The binder covers a surface of a bacterial cytoplasmic protein formed mainly by loops, bordered by helices and short stretches of strand. It is a 125-residue nanobody (VHH), and both chains are numbered sequentially as shown. Every structure and every effect on binding described here is computed rather than measured.

Target sequence: MKKTALFAFNGNLMCFAHAMLNVLDLHEKGYDAILIIEGAACSLLKELNEEQTPFHKAYRSIIDKKLLSCVCKACCAKLGTLEEAQKQELPLGADMSGHPSMEAYLQKGYEIITL

Starting nanobody: EVQLVESGGGLVQPGGSLRLSCAASRFTFSEYYMYWVRQAPGKGLEWVSEIGYQGTTIKYPDSVKGRFTISRDNAKNTLYLQMNSLRPEDTAVYYCAATPQRRLSSRREDYFAYRGQGTLVTVSS

Here is the predicted structure of the unmutated complex.
Amino acid sequence: MKKTALFAFNGNLMCFAHAMLNVLDLHEKGYDAILIIEGAACSLLKELNEEQTPFHKAYRSIIDKKLLSCVCKACCAKLGTLEEAQKQELPLGADMSGHPSMEAYLQKGYEIITL
Amino acid sequence: EVQLVESGGGLVQPGGSLRLSCAASRFTFSEYYMYWVRQAPGKGLEWVSEIGYQGTTIKYPDSVKGRFTISRDNAKNTLYLQMNSLRPEDTAVYYCAATPQRRLSSRREDYFAYRGQGTLVTVSS
């Protein structure tokens, strides 16, 4: 089974949506595909959880299918979204100076893709 | 090392109720998603409940929805499963399970790597 970890850094909703759509597509095609929300993308958490927001259904599908590996704790704190991440009960990654280490995924055989 | 100890199993008649408990130690309980899973004789593990860090995320499969209620008490490091309207097909060893805070797999069965020894529930006349 091919393993792909998508790190989404871009805070633009349309750009971020492509990370979600690709994780869902890879998952549907039999990949072990997971999403990591990083950088400015951490600013999107509240908006994505609002039912009327474009791509809300994609976001809920990622969460419900357990395809979200973590959101970056340090970036959430910096951007003021840490409380929102905790309210949504999202997993937080912090093993590299408060950020999720890419090496942890390499160790598990994941190919890293950044968007 | 994570330690999970289930209790509360036993023999019950169809239609009856049981409450399972899981005492957790040697990890920060409030930072883990918790699960109940069960294994009927000769079968694989079946997920039966999920609860998030603070108990606002709660999920059940259709086979138990409306009959089982998961809850947690983070102050007591304890997970609970209230099982009502029990049926013979609910007979199984029940395990509580913890998922590592960071998810390094998209596969649900990998979430059950940390589990206790189980408690037997037998639903029979």

In the starting model, the backbone of CDR2 hydrogen-bonds to target E89, while binder E50 and K59 form salt bridges with target K66 and D64, respectively. CDR3 runs past target S69 and reaches Y105, K108 and D32. Each candidate is made from the best design so far and compared with it.

With R103→N in CDR3, predicted affinity is far lower. The arginine hydrogen-bonds to target S69 through its backbone and rests against S69 and P91, although it lies near the like charge of K66. Asparagine removes that charge, but the candidate cannot be placed reliably on the target, so the cause of the loss is uncertain.

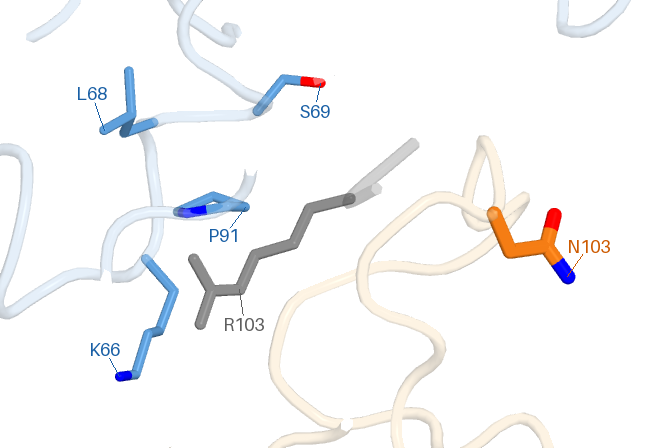
R103→N overlaid on the earlier pose near target K66, S69 and P91, with the old side chain gray, the new one orange and target residues blue. The close-ups each come from a single predicted structure, whose polar contacts are dashed; the text goes by what most predictions agree on, which may be fewer bonds.

L104→K, also in CDR3, ranks far worse. Leucine lies against target Y105 and K108, and its backbone hydrogen-bonds to Y110. No dependable binding geometry emerges for lysine. A plausible reason is that a positive charge suits neither this nonpolar contact nor the neighboring target K108.

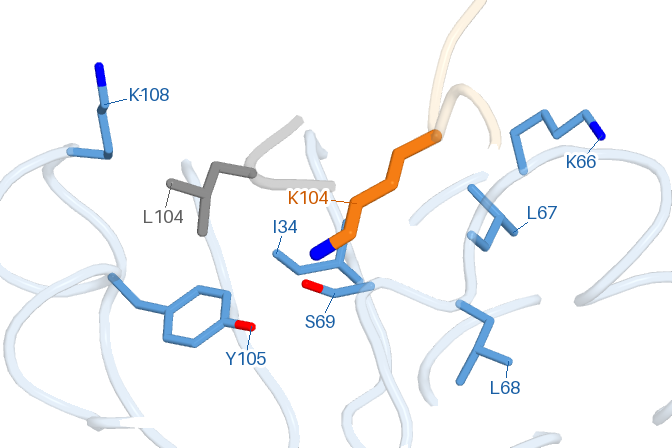
L104→K overlaid on the earlier pose, with target I34, L67, Y105 and K108.

The CDR2 substitution T56→I is expected to enhance affinity. The threonine side chain's hydrogen bond to target E89 goes, but isoleucine keeps the backbone bond and packs against K87 and E89. Contact with the aliphatic stems of these charged residues probably outweighs the loss of both the hydroxyl and a hydrogen bond from binder Y111 to the target K66 backbone. T56→I is carried forward.

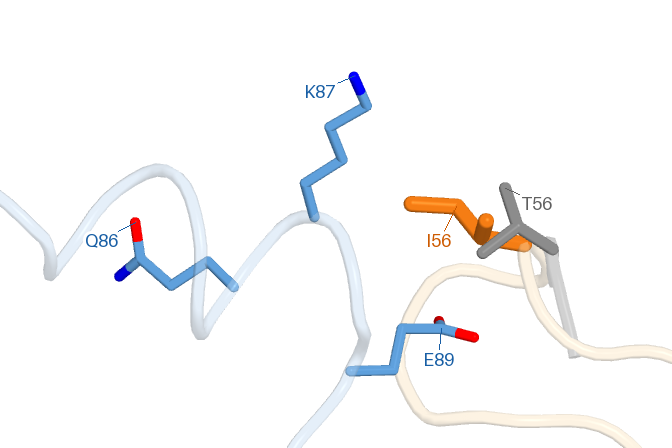
T56→I beside target Q86, K87 and E89.

T57→F/S105→K lowers predicted affinity sharply. Binder T57 hydrogen-bonds to target E89 through both backbone and side chain, whereas S105 in CDR3 only grazes target D32, I34, K66 and Y110. The new complex is too uncertain to interpret. Losing the threonine hydroxyl may matter, but the effects of the substitutions cannot be separated.

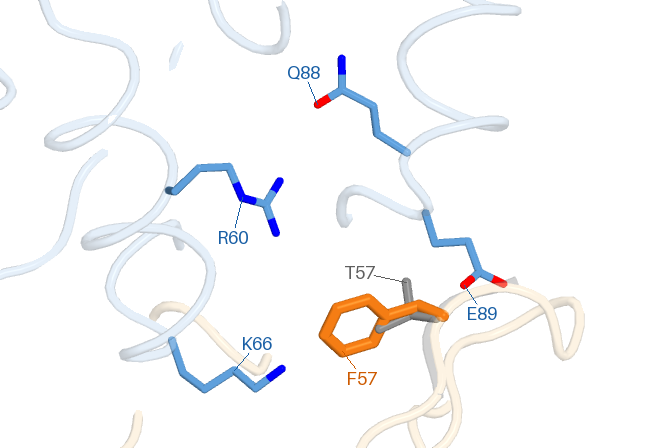
T57→F overlaid on the earlier pose, with target R60, K66, Q88 and E89.

The candidate carrying G52→A in CDR2 ranks far worse. Glycine makes only marginal contact with target E89, and with alanine the model finds no convincing placement. Since just a methyl group is added, the loop may need either the space or the backbone conformations that glycine allows.

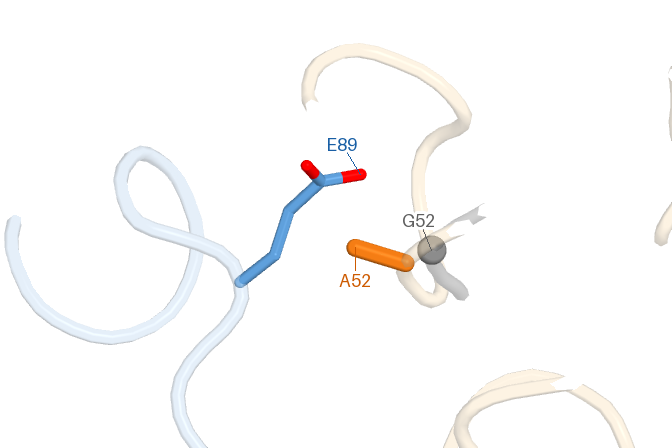
G52→A next to target E89.

R102→N in CDR3 gives higher predicted affinity. Although the arginine forms a salt bridge with target D95 in the starting model, in the best design so far it merely rests on C70. The shorter, neutral asparagine hydrogen-bonds to target Y105 instead. Elsewhere, binder Y53 gains a hydrogen bond to the target L90 backbone and leaves P91, binder Y33 shifts its packing from E89 to P91, and binder Q54 meets Q86. The benefit may come partly from this wider adjustment. R102→N is retained alongside T56→I.

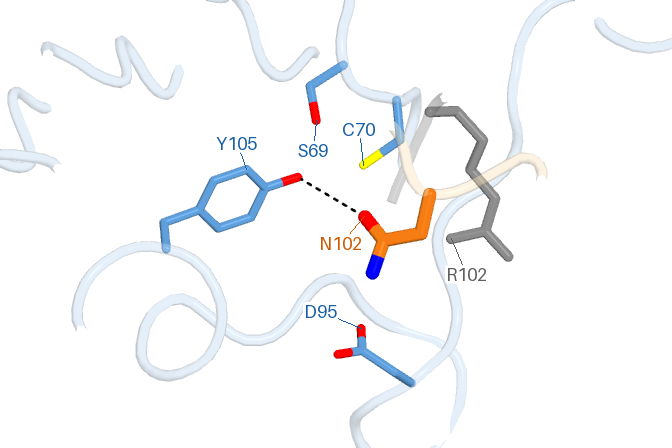
R102→N, with the earlier binder overlaid on the new pose, near target S69, C70, D95 and Y105.

Y35→W in CDR1 leaves predicted affinity essentially unchanged. Tyrosine has no persistent contact with the target, while the larger indole reaches target K66. Aromatic rings often lie favorably along lysine side chains, but this contact alone brings no evident gain, and the candidate is set aside.

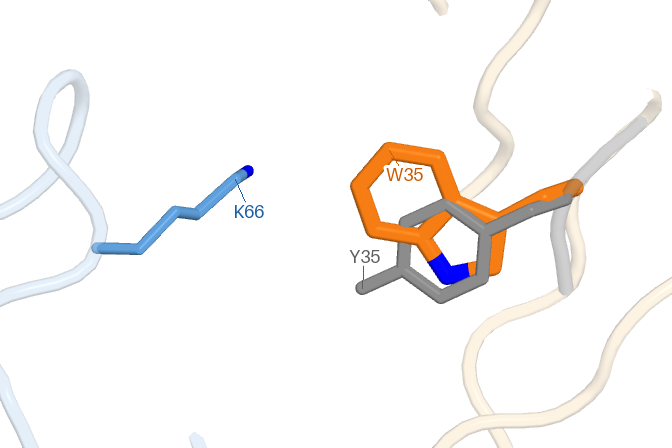
Y35→W with target K66.

Y53→V in CDR2 is expected to reduce affinity greatly. Tyrosine packs against target E89 and L90 and hydrogen-bonds to the L90 backbone. Valine preserves the packing and backbone bond at E89 but does not reach L90. Binder Y33, Q54 and Q101 also lose contacts with target P91, Q86 and L92, respectively, suggesting that the tyrosine helps seat the surrounding loops.

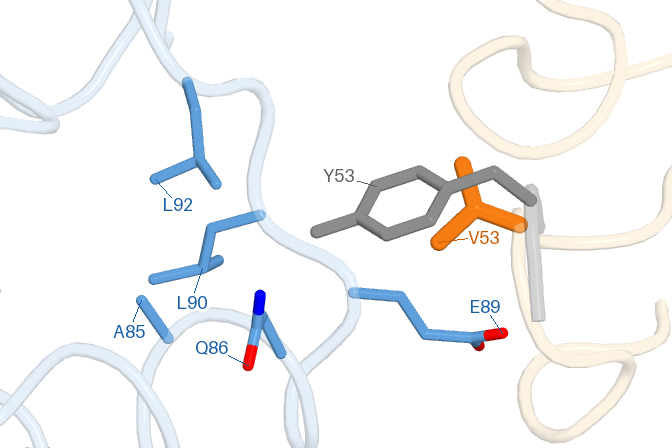
Y53→V among target A85, Q86, E89, L90 and L92.

For Y53→F, predicted affinity is also far lower. The ring still lies against target E89 and L90 and now touches P91, but without a hydroxyl it cannot bond to the L90 backbone. Binder Y33 and Q101 lose their packing against target P91, and binder Q54 leaves Q86. An aromatic ring alone therefore appears insufficient here.

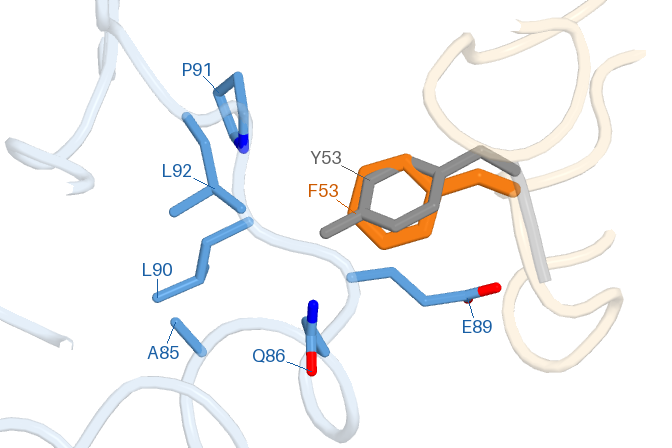
Y53→F with target E89, L90 and P91.

The pair G52→R/S105→N ranks far worse. Arginine presses against target E89, which glycine scarcely meets, while asparagine remains peripheral, near target D32 and Y110. Binder Y53 loses its backbone bond to E89 and picks up target A85 and Q86, and binder E31 forms a salt bridge with target K73. Displacement by a bulky residue 52 would fit the alanine result, though neither substitution is isolated.

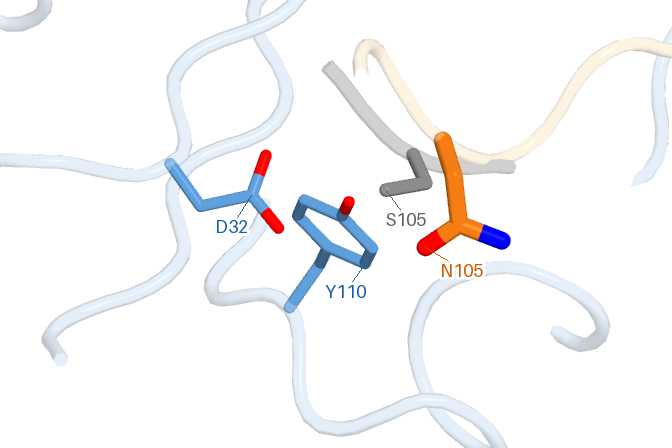
S105→N near target D32 and Y110.

Y53→A causes a large drop in predicted affinity. Of the tyrosine's contacts, only the backbone hydrogen bond to target E89 survives, and the salt bridge between binder K59 and target D64 also disappears. New links from binder E31 to target K73 and from binder N102 to target D95 apparently do not compensate.

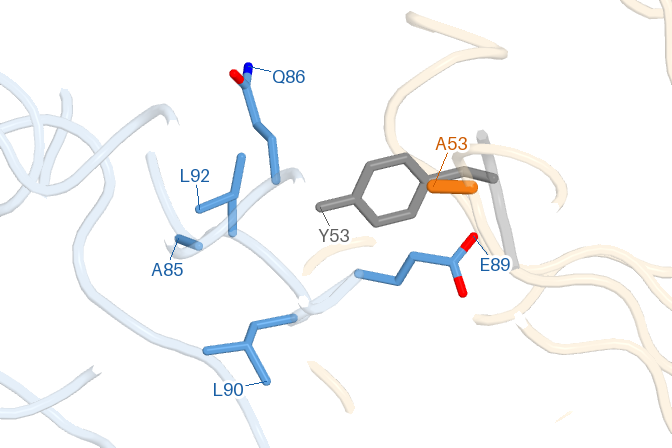
Y53→A among target A85, Q86, E89, L90 and L92.

Combining Y53→F/I56→K is expected to reduce affinity substantially. Phenylalanine again lacks the hydrogen bond to the target L90 backbone. Lysine keeps the contacts with target E89 but gives up isoleucine's packing against K87, possibly through charge repulsion. Because Y53→F alone ranks far worse, the lysine's share is unclear.

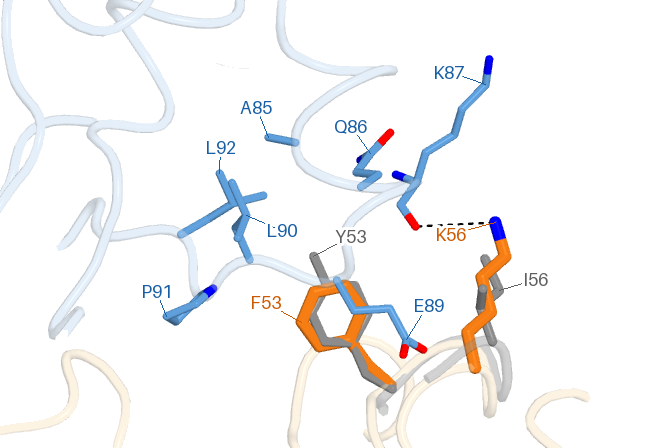
Y53→F/I56→K with target K87, E89, L90 and P91.

With Y35→W/R108→P, the design ranks better. Tryptophan again lies against target K66. In CDR3, R108 only brushes that lysine, and proline makes no lasting contact with the target. Since Y35→W alone is neutral, the gain seems to require the proline, by itself or together with tryptophan. Proline might stiffen the loop or relieve repulsion near K66, but the contacts do not settle this. Both substitutions are carried forward.

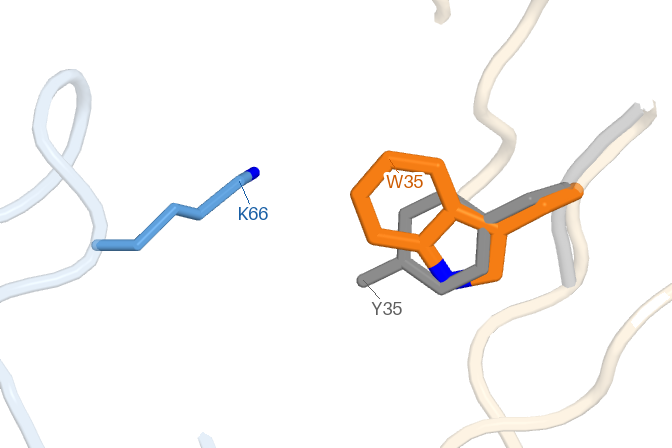
Y35→W beside target K66.

Predicted affinity is lower for Q101→H in CDR3. Glutamine packs against target P91 and hydrogen-bonds to the L92 backbone, and histidine keeps these interactions while adding packing against L92. Binder L104 does lose its contact with target A104, but the local contacts offer no clear explanation.

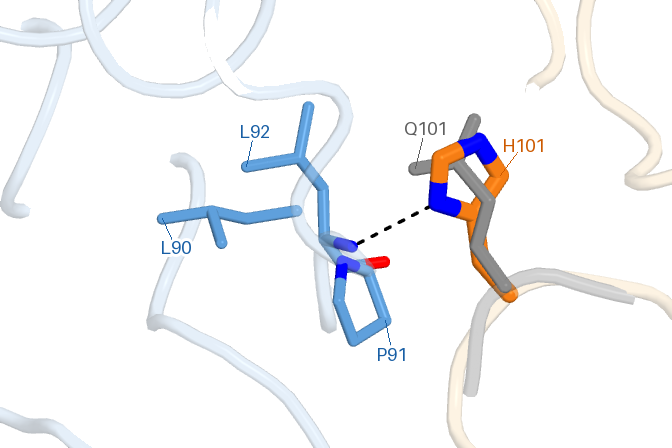
Q101→H along target L90, P91 and L92.

R103→Y ranks worse. The arginine's backbone hydrogen bonds to target S69 give way to a glancing contact, and the adjacent binder N102 loses its bond to target Y105. The rigid aromatic side chain seems to pull this stretch of CDR3 out of alignment, which illustrates how a substitution can disturb bonds made by the main chain.

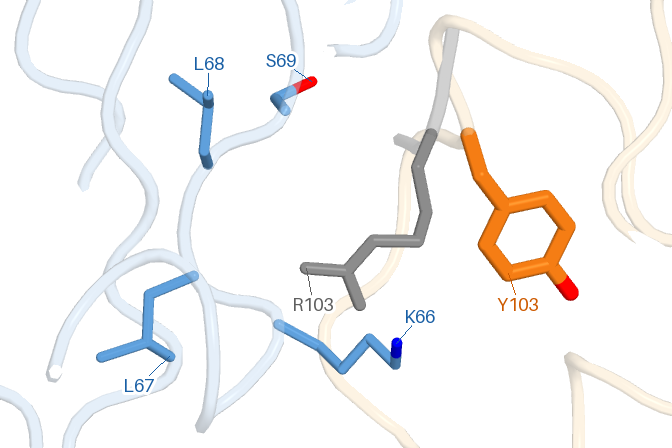
R103→Y near target K66, L67, L68 and S69.

Q54→N in CDR2 ranks about the same. Both amide residues pack against target E89 and bond to it through their backbone. The shorter asparagine exchanges packing against target Q86 for a hydrogen bond to that residue's backbone, apparently an even trade. Glutamine is kept.

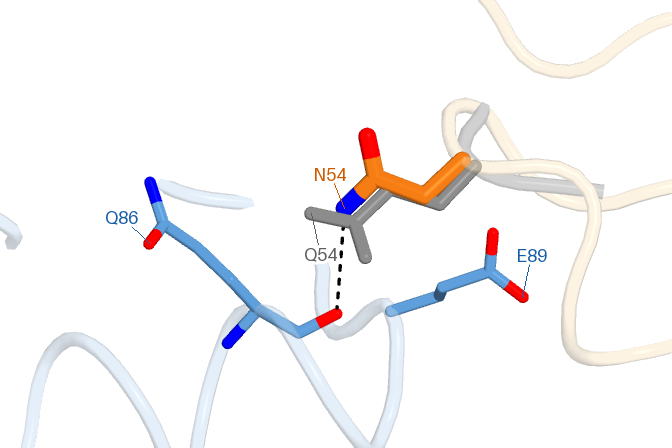
Q54→N with target Q86 and E89.

For G52→L/R103→K, predicted affinity is far lower. Leucine packs against target E89, while binder Y53 loses its backbone bond there and binder I56 leaves target K87. Lysine conserves the charge at position 103 but not the bonds to target S69. The salt bridge from binder K59 to target D64 is lost too, despite new contacts elsewhere. Both positions are sensitive to other single substitutions, so either could be responsible.

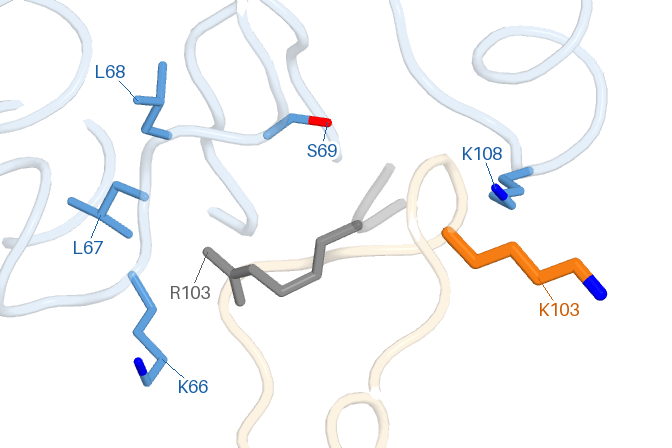
R103→K near target K66, S69 and K108.

The best design overall carries Y35→W/T56→I/R102→N/R108→P. It ranks far better than the starting nanobody, and its interface is predicted with moderate confidence.

Final nanobody: EVQLVESGGGLVQPGGSLRLSCAASRFTFSEYYMWWVRQAPGKGLEWVSEIGYQGITIKYPDSVKGRFTISRDNAKNTLYLQMNSLRPEDTAVYYCAATPQNRLSSRPEDYFAYRGQGTLVTVSS

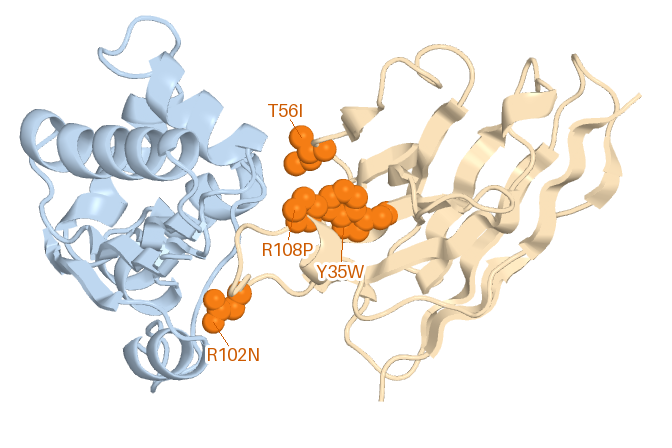
The final complex, with the target pale blue, the binder pale orange and side chains that differ from the start as orange spheres.

On this target, the predictions favor a CDR2 whose backbone, from residue 53 to 57, hydrogen-bonds to target E89. They favor glycine at binder position 52 and tyrosine at 53, whose hydroxyl reaches the target L90 backbone. Position 56 benefits from the nonpolar isoleucine against target K87 and E89, and position 54 accepts either amide. Threonine at 57 supplies a side-chain bond to E89, although its contribution is not tested alone.

In CDR3, the predictions prefer glutamine at 101 against target P91 and L92, a short amide at 102 bonding to Y105, arginine at 103 with its backbone paired to S69, and leucine at 104 against A104, Y105 and K108. Around target K66, they favor tryptophan at 35 combined with proline at 108, alongside the unchanged acidic binder E50. The changes to avoid, by these predictions, are adding a side chain at 52, removing the hydroxyl or ring at 53, placing histidine at 101 or lysine at 104, and replacing the arginine at 103. Added contacts alone do not reliably raise predicted affinity, especially when the hydrogen bonds to target E89, L90 or S69 are disturbed.